# A minibinder against an IS4-like transposase domain

An isoleucine on one strand of the target meets the starting minibinder in two ways: binder helices gather around its side chain, and a binder strand hydrogen-bonds to its backbone. The target is a transposase IS4-like domain-containing protein from Eubacteriales, possibly a single domain of it. All structures and binding changes described here are computational predictions, not observations.

Target sequence: MEPVDRFRIKEPAILIADRGHEAYNDIAQIEQKRRNYLIRAKEKRGILSGLKLPDTPEFDVVFSYFLYKHLTNRIRREPQRYRWIPSKVHFDYIRNTSDSSHPISFRVVGFAVKEGLYKAVIANLPPDRFSVRFTTNAGESRHLFRT

Starting binder, 64 residues: MRSYRVHAVRVDPGISEEDRREVLRKALREVLGIEDPDLLELYLLAIRQIIEEYGPVFIIAARE

Predicted complex (target, then binder):
């Protein structure tokens, strides 16, 4: 049961969660219910593992893939559009025996702590519907963190 | 599936932005255990933009 559902909230709501919710199944379930989330990203072995984040002090990027469990010739022709999830990883929207794929899109907003080390959140508020802009005390728009 | 503690924070539109940030800062620290001030500010900035778009209702879940 998703935490937002327990409170019977009628207004727009967002799930704000720690790294325990950082999994494709959680993200897909929240999106299936047309809800929004801000989930702290794992630094290792999470959704961001193997992804190329910008090498900038602060970043705000969108990743979009088709998740799959079984490799097909279509996937072999366009591997950059797909991302594999092992059969042992629970995912409600692809049966373990299926050749189907499931679209996933997520935004990663964060900052570098040092080379190769970052702190980030994963969200589903795309820029065209909701612009994330880091604002200064003086009302100027700028990045939240310094190098 | 992990067991979660859930805490709902409702932020009324009539309070000042300073009071809103303090309510949210407290909830983020107490419920999610966020101690890093830079990460805290990242959450607060993202939440502020959501409030501008959708209005003020928030749910904070804690991992256990």
């Amino acid at each position: 049961m998703e935490p937002v559902d327990r409170f019977r909230i009628k207004e727009p709501a967002i799930l704000i969660a720690d790294r325990g919710h950082e999994a494709y199944n959680d993200i897909a379930q929240i999106e299936q219910k047309r809800r929004n989330y801000l989930i702290r990203a794992k630094e290792k072995r999470g959704i961001l593992s193997g992804l190329k984040l910008p090498d900038t002090p602060e970043f705000d990027v969108v990743f979009s893939y088709f998740l799959y469990k079984h490799l097909t010739n279509r996937i072999r022709r366009e591997p950059q559009r797909y991302r594999w999830i092992p059969s042992k990883v629970h995912f409600d929207y692809i049966r373990n025996t299926s050749d189907s794929s499931h679209p996933i899109s997520f935004r990663v907003v964060g900052f570098a702590v040092k080379e190769g080390l970052y702190k980030a959140v994963i969200a589903n508020l795309p820029p065209d519907r909701f612009s994330v802009r880091f604002t200064t005390n003086a009302g100027e728009s700028r990045h939240l963190f310094r190098t | 599936m992990r067991s979660y503690r859930v805490h709902a924070v409702r932020v009324d539109p009539g309070i000042s932005e300073e009071d809103r940030r303090e309510v949210l800062r407290k909830a983020l620290r107490e419920v999610l255990g966020i101690e890093d001030p830079d990460l805290l500010e990242l959450y607060l900035l993202a939440i502020r933009q959501i409030i501008e778009e959708y209005g003020p209702v928030f749910i904070i879940a804690a991992r256990e």

That isoleucine is target Ile16. Each variant applies its changes to the running best, initially the starting binder, and is compared with it.

## The surface around target Ile14 and Ile16

Changing Leu32 to Lys and Ile60 to Val gives weaker predicted binding. No reliable pose emerges. Binder Leu32 lay against target Ile16 and Ala17, while Ile60 only grazed the former. A charge on this nonpolar patch is the likelier problem, though the changes are not separated.

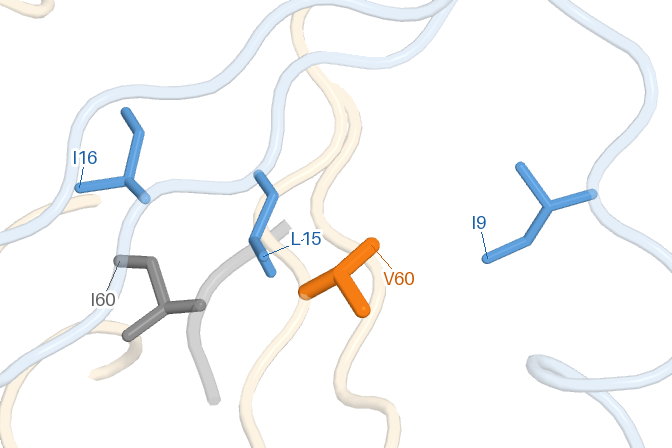
Ile60 to Val near target Ile9, Leu15 and Ile16, with the old side chain gray, the new one orange and target residues blue. Here and below, any dashes link polar atoms that lie close in one sampled model; only those that persist from model to model count as bonds in the text.

Tyr43 to Glu with Tyr54 to Phe is disfavored by the calculation, and the binder's placement becomes uncertain. Tyr43 covered target Ile16, Leu38 and Val121 and hydrogen-bonded to the backbone of Ala17 and Arg40, whereas Tyr54 was peripheral. Glutamate probably cannot replace a ring that supplies both nonpolar surface and a polar tip.

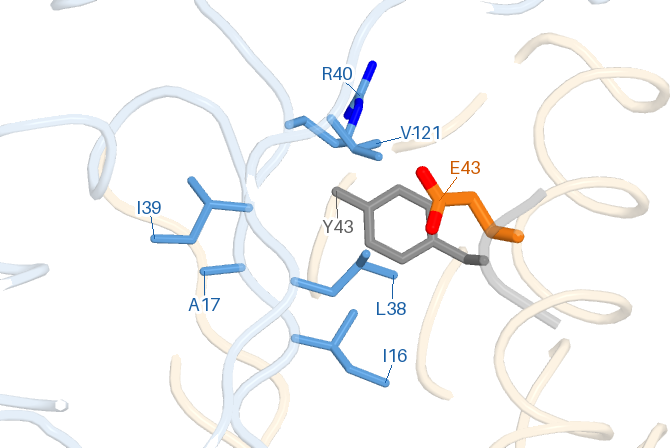
Tyr43 to Glu among target Ile16, Ala17, Leu38, Arg40 and Val121.

Tyr54 to Asn, Phe58 to Tyr and Ala62 to His leave predicted binding about the same, and are not kept. Binder position 54 remains marginal. Tyr58 trades side-chain contact with target Ile14 for Ile9, while bonding to the Ile14 backbone, and His62 reaches target His21.

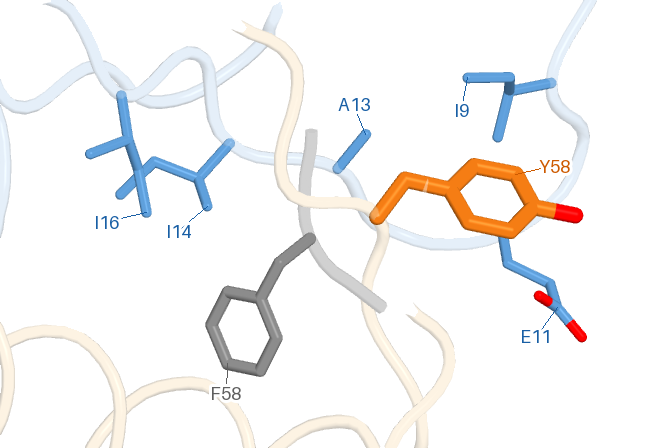
Phe58 to Tyr beside target Ile9, Glu11 and Ile14.

Val6 to Thr, Glu53 to Asp and Val57 to Gly together bring a predicted loss, with no dependable pose. The valines touched target Pro3 and Phe7, and Ile9 and Glu11, respectively; Glu53 made little contact. Threonine adds polarity and glycine can loosen a strand, so either may contribute.

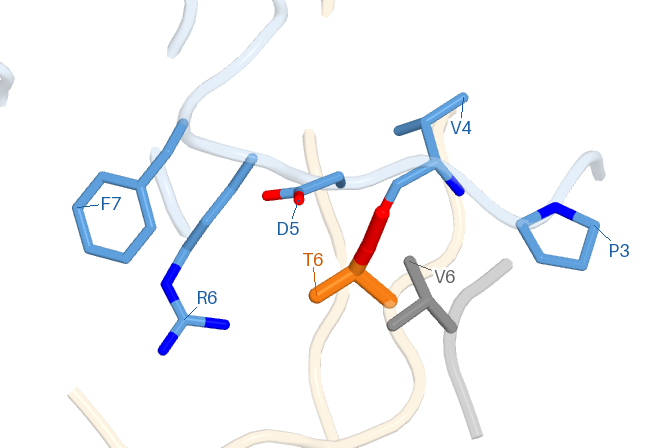
Val6 to Thr near target Pro3, Val4 and Phe7.

## The second helix and the paired strand

Leu45 to His with Ile50 to Met produces a large predicted gain and becomes the running best. His45 retains the leucine's contacts with target Phe134 and Leu144 and adds Phe145. Met50 stays on target Ile14 but exchanges Leu125 and Phe130 for Asn36, which binder Tyr54 now also meets. A ring among aromatics and a flexible nonpolar chain are both plausible benefits, but neither is tested alone.

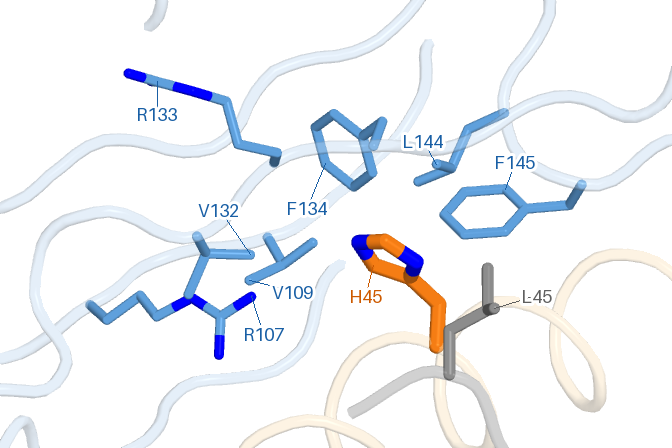
Leu45 to His near target Phe134, Leu144 and Phe145.

With Glu53 to Asp and Ile59 to Glu, predicted binding is much weaker and no pose can be trusted. Glu53 formed a salt bridge with target Arg129, which shorter aspartate might miss. Ile59 touched target Val4 and Ile9 and paired with the backbone of Ile14 and Ile16, a setting that probably accommodates a carboxylate poorly.

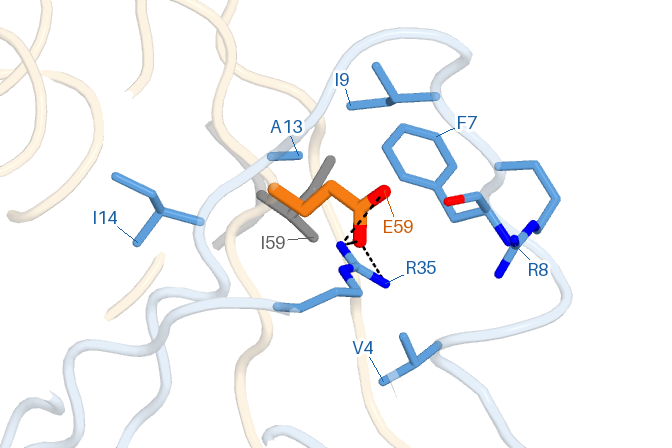
Ile59 to Glu near target Val4, Ile9 and Ile14.

Ile59 to His, Ala61 to Ile and Arg63 to Leu are predicted to stabilize the complex, and all are carried forward. The pose shifts: His59 now pairs with the backbone of target Pro12 and Ile14, Ile61 with Ile14 and Ile16, and Leu63 with Ile16. Ile61 and Leu63 both cover target Leu15, and binder His45 gains a hydrogen bond to target Asp60. Longer pairing and added nonpolar surface may explain the joint gain.

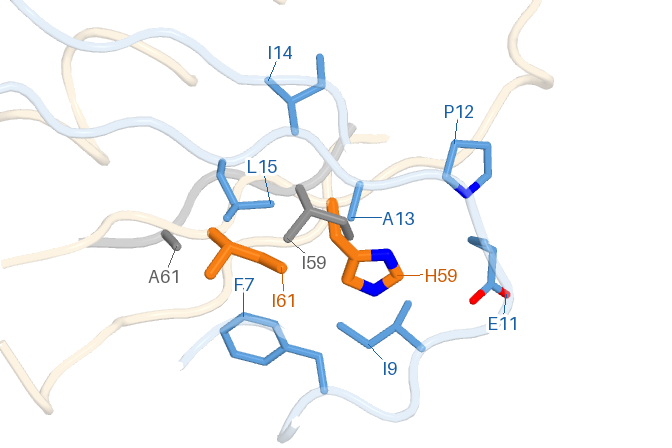
Ile59 to His and Ala61 to Ile along target Pro12 to Leu15, with the old binder laid onto the new pose.

## Helix and strand side chains facing the target sheet

Leu42 to Phe with Ala46 to Glu is strongly disfavored by the calculation. Phe42 keeps target Val109, Phe111 and Val121 but loses Gly110 and Ala120. Glu46 replaces a backbone hydrogen bond to target Arg107 with a salt bridge, while binder His45 loses target Asp60 and Phe145. The larger side chains may crowd a close fit.

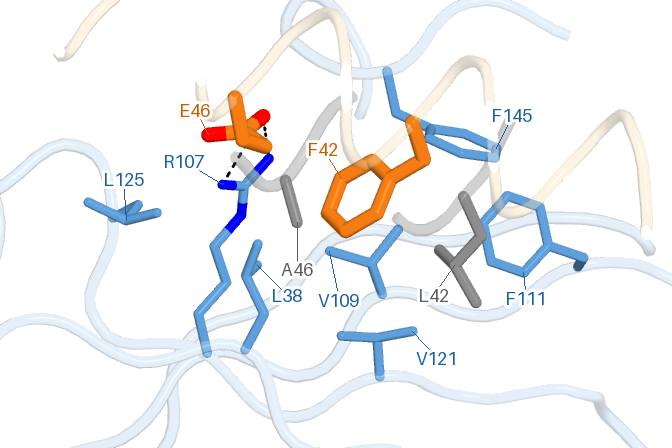
Leu42 to Phe and Ala46 to Glu near target Leu38, Arg107, Phe111 and Val121.

A large predicted loss follows Leu28 to Met, His45 to Val and Ile51 to Leu. Met28 makes fuller contact with target Ile16, and position 51 gives up a faint touch on target Ile14. Val45 holds no steady contact, apparently too short for target Phe145 and unable to hydrogen-bond to Asp60 through its side chain.

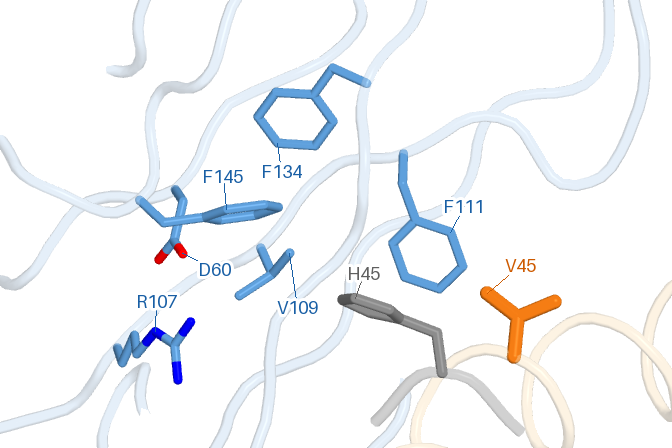
His45 to Val near target Asp60 and Phe145.

Phe58 to Ala with Ala62 to Val is predicted to destabilize the complex. Alanine loses the ring's contact with target Pro12, and Val62, like its predecessor, merely brushes target Ile16. The uncovered proline may account for the loss.

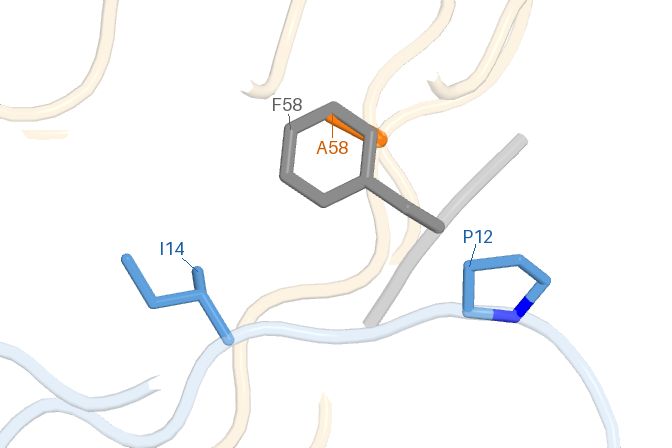
Phe58 to Ala beside target Pro12 and Ile14.

Ile47 to Leu and Met50 to Gln make predicted binding much weaker. Leu47 keeps target Ile14 and adds Leu38. Gln50, however, abandons target Ile14, Asn36, Tyr37, Leu38 and Ala123 for Leu125, suggesting that this largely nonpolar site suits an amide poorly.

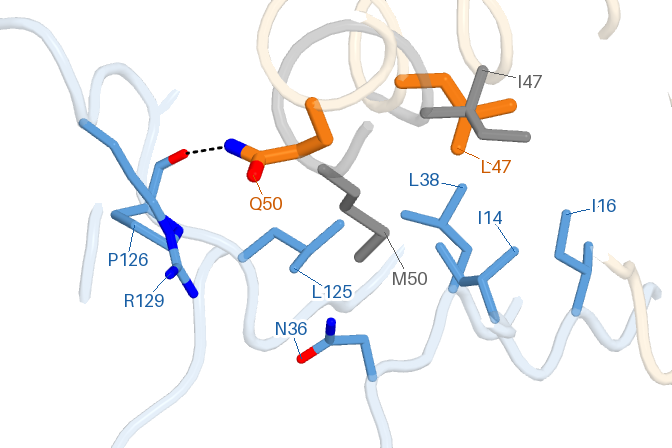
Met50 to Gln and Ile47 to Leu near target Ile14, Asn36, Leu38 and Leu125.

## Charged and polar positions across the interface

Ala46 to Asp with Tyr54 to Lys causes a large predicted loss. The pose moves, and Asp46 leaves target Leu38 and Arg107 for a salt bridge with Arg133. Lys54 loses the tyrosine's contacts with target Pro12 and Ile14 and its hydrogen bond to Asn36. The new charge pair seems a poor exchange for that fit.

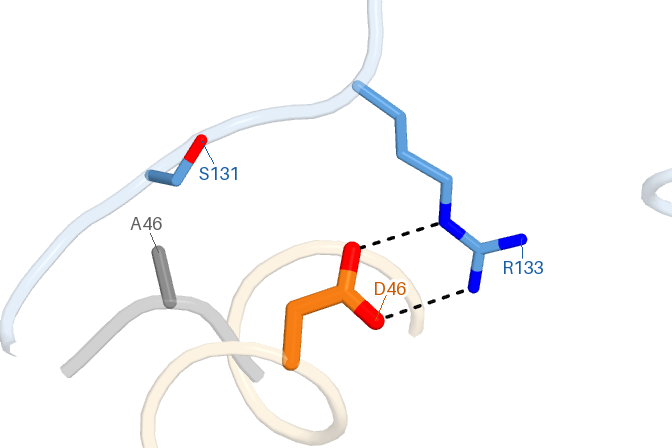
Ala46 to Asp near target Ser131 and Arg133, with the old binder laid onto the new pose.

The calculation strongly disfavors Gln49 to Val, His59 to Glu and Glu64 to Asp, finding no credible pose. Gln49 hydrogen-bonded to target Arg107, which a valine side chain cannot do, and Glu64 was marginal. His59 lay against target Ile9, Glu11 and Ala13, so glutamate there may be repelled by Glu11.

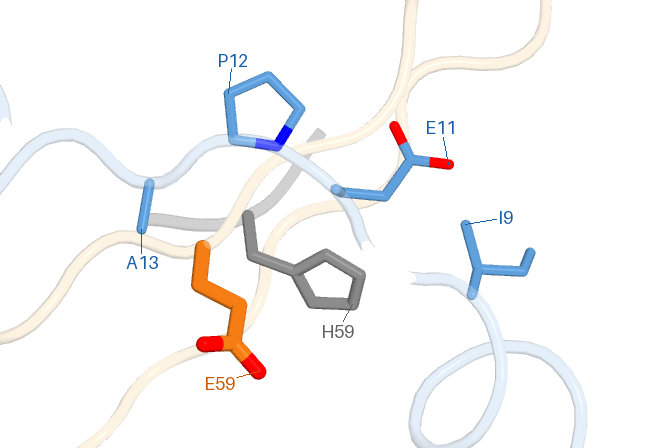
His59 to Glu beside target Ile9, Glu11, Pro12 and Ala13.

Asp36 to Glu with Glu64 to Arg gives stronger predicted binding and becomes the running best. Glu36 preserves the salt bridge to target Lys119. Arg64 only skims target Asp18 and His21, but neighboring binder Leu63 gains a backbone hydrogen bond with target Asp18. Reversing the charge near that aspartate may help, although polar contacts are lost elsewhere and the cause is unresolved.

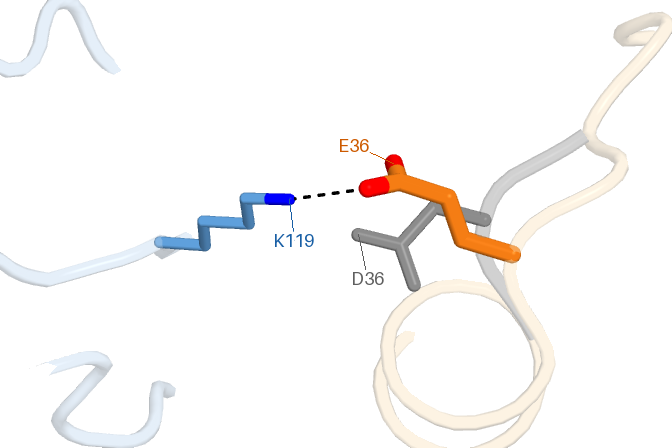
Asp36 to Glu beside target Lys119.

Met50 to Gln with Tyr54 to Arg is predicted to destabilize the complex greatly. Glutamine again leaves target Ile14, Asn36 and Leu38 for Leu125. Arg54 retains target Pro12 and the hydrogen bond to Asn36, but loses Ile14 and the bond to the Ala13 backbone. Both changes withdraw from target Ile14, a plausible cause.

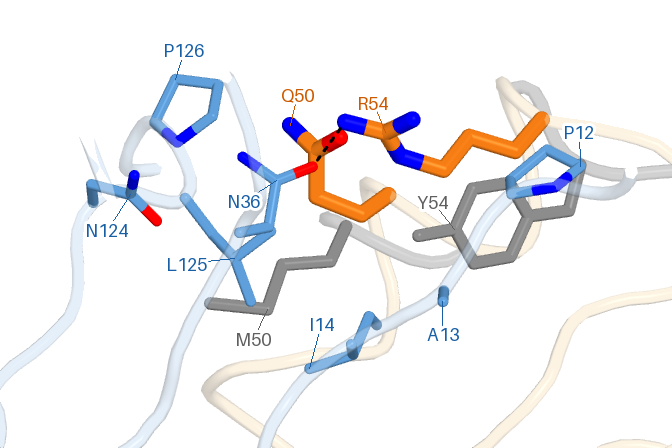
Met50 to Gln and Tyr54 to Arg near target Pro12, Ile14, Asn36 and Leu125.

Pro37 to Glu, His45 to Met and Ile47 to Val yield much weaker predicted binding. Binder position 37 has no lasting contact either way. Met45 exchanges target Asp60 and Phe145 for Glu58 and Val109, and the shorter Val47 keeps target Leu38 but loses Ile14. The salt bridge to target Lys119 also disappears, so several losses probably combine.

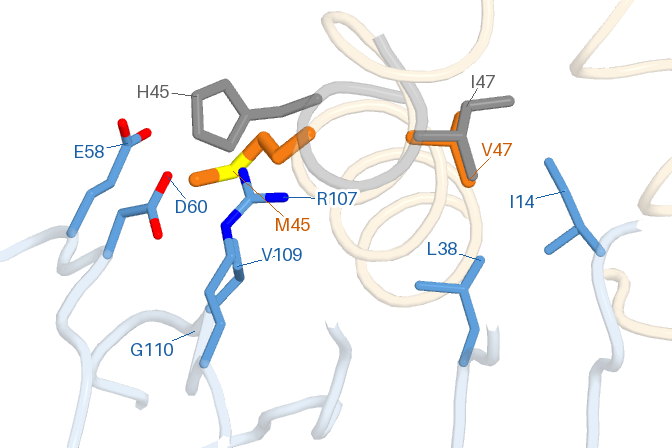
His45 to Met and Ile47 to Val near target Ile14, Leu38, Asp60 and Val109.

## The whole interface

The best design carries Glu36, His45, Met50, His59, Ile61, Leu63 and Arg64. Its modelled interface is confident, and its predicted binding is much stronger than that of the starting binder.

Final sequence: MRSYRVHAVRVDPGISEEDRREVLRKALREVLGIEEPDLLELYLHAIRQMIEEYGPVFHIIALR

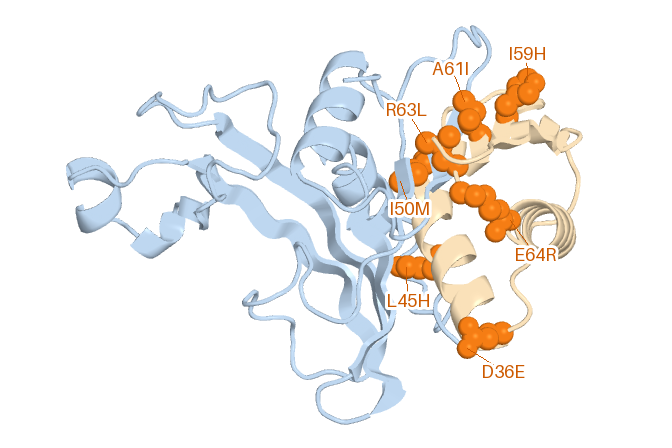
The final complex, with the target pale blue, the binder pale orange and side chains that differ from the start as orange spheres.

Because changes came in groups, preferences at single positions are inferences. The predictions favor a binder strand paired along target Pro12 to Asp18, with Phe58 over the proline, histidine at 59, and branched nonpolar residues at 61 and 63 covering target Leu15.

They also favor nonpolar cover of target Ile14, Ile16 and Leu38 by binder Leu32, Tyr43, Ile47 and Met50, with a small Ala46 and with Leu42 seated against target Val109, Phe111 and Val121. Around this core, the preferred side chains combine a ring with hydrogen bonding: His45 for target Asp60 and Phe145, and Tyr54 for target Pro12 and Asn36. An acid at binder position 36 complements target Lys119.

The calculations argue against acids at binder positions 43, 46 and 59, lysine at 32, glutamine at 50, basic residues at 54, and valine or methionine at 45. New salt bridges do not rescue predicted binding in the variants that disturb the surrounding fit.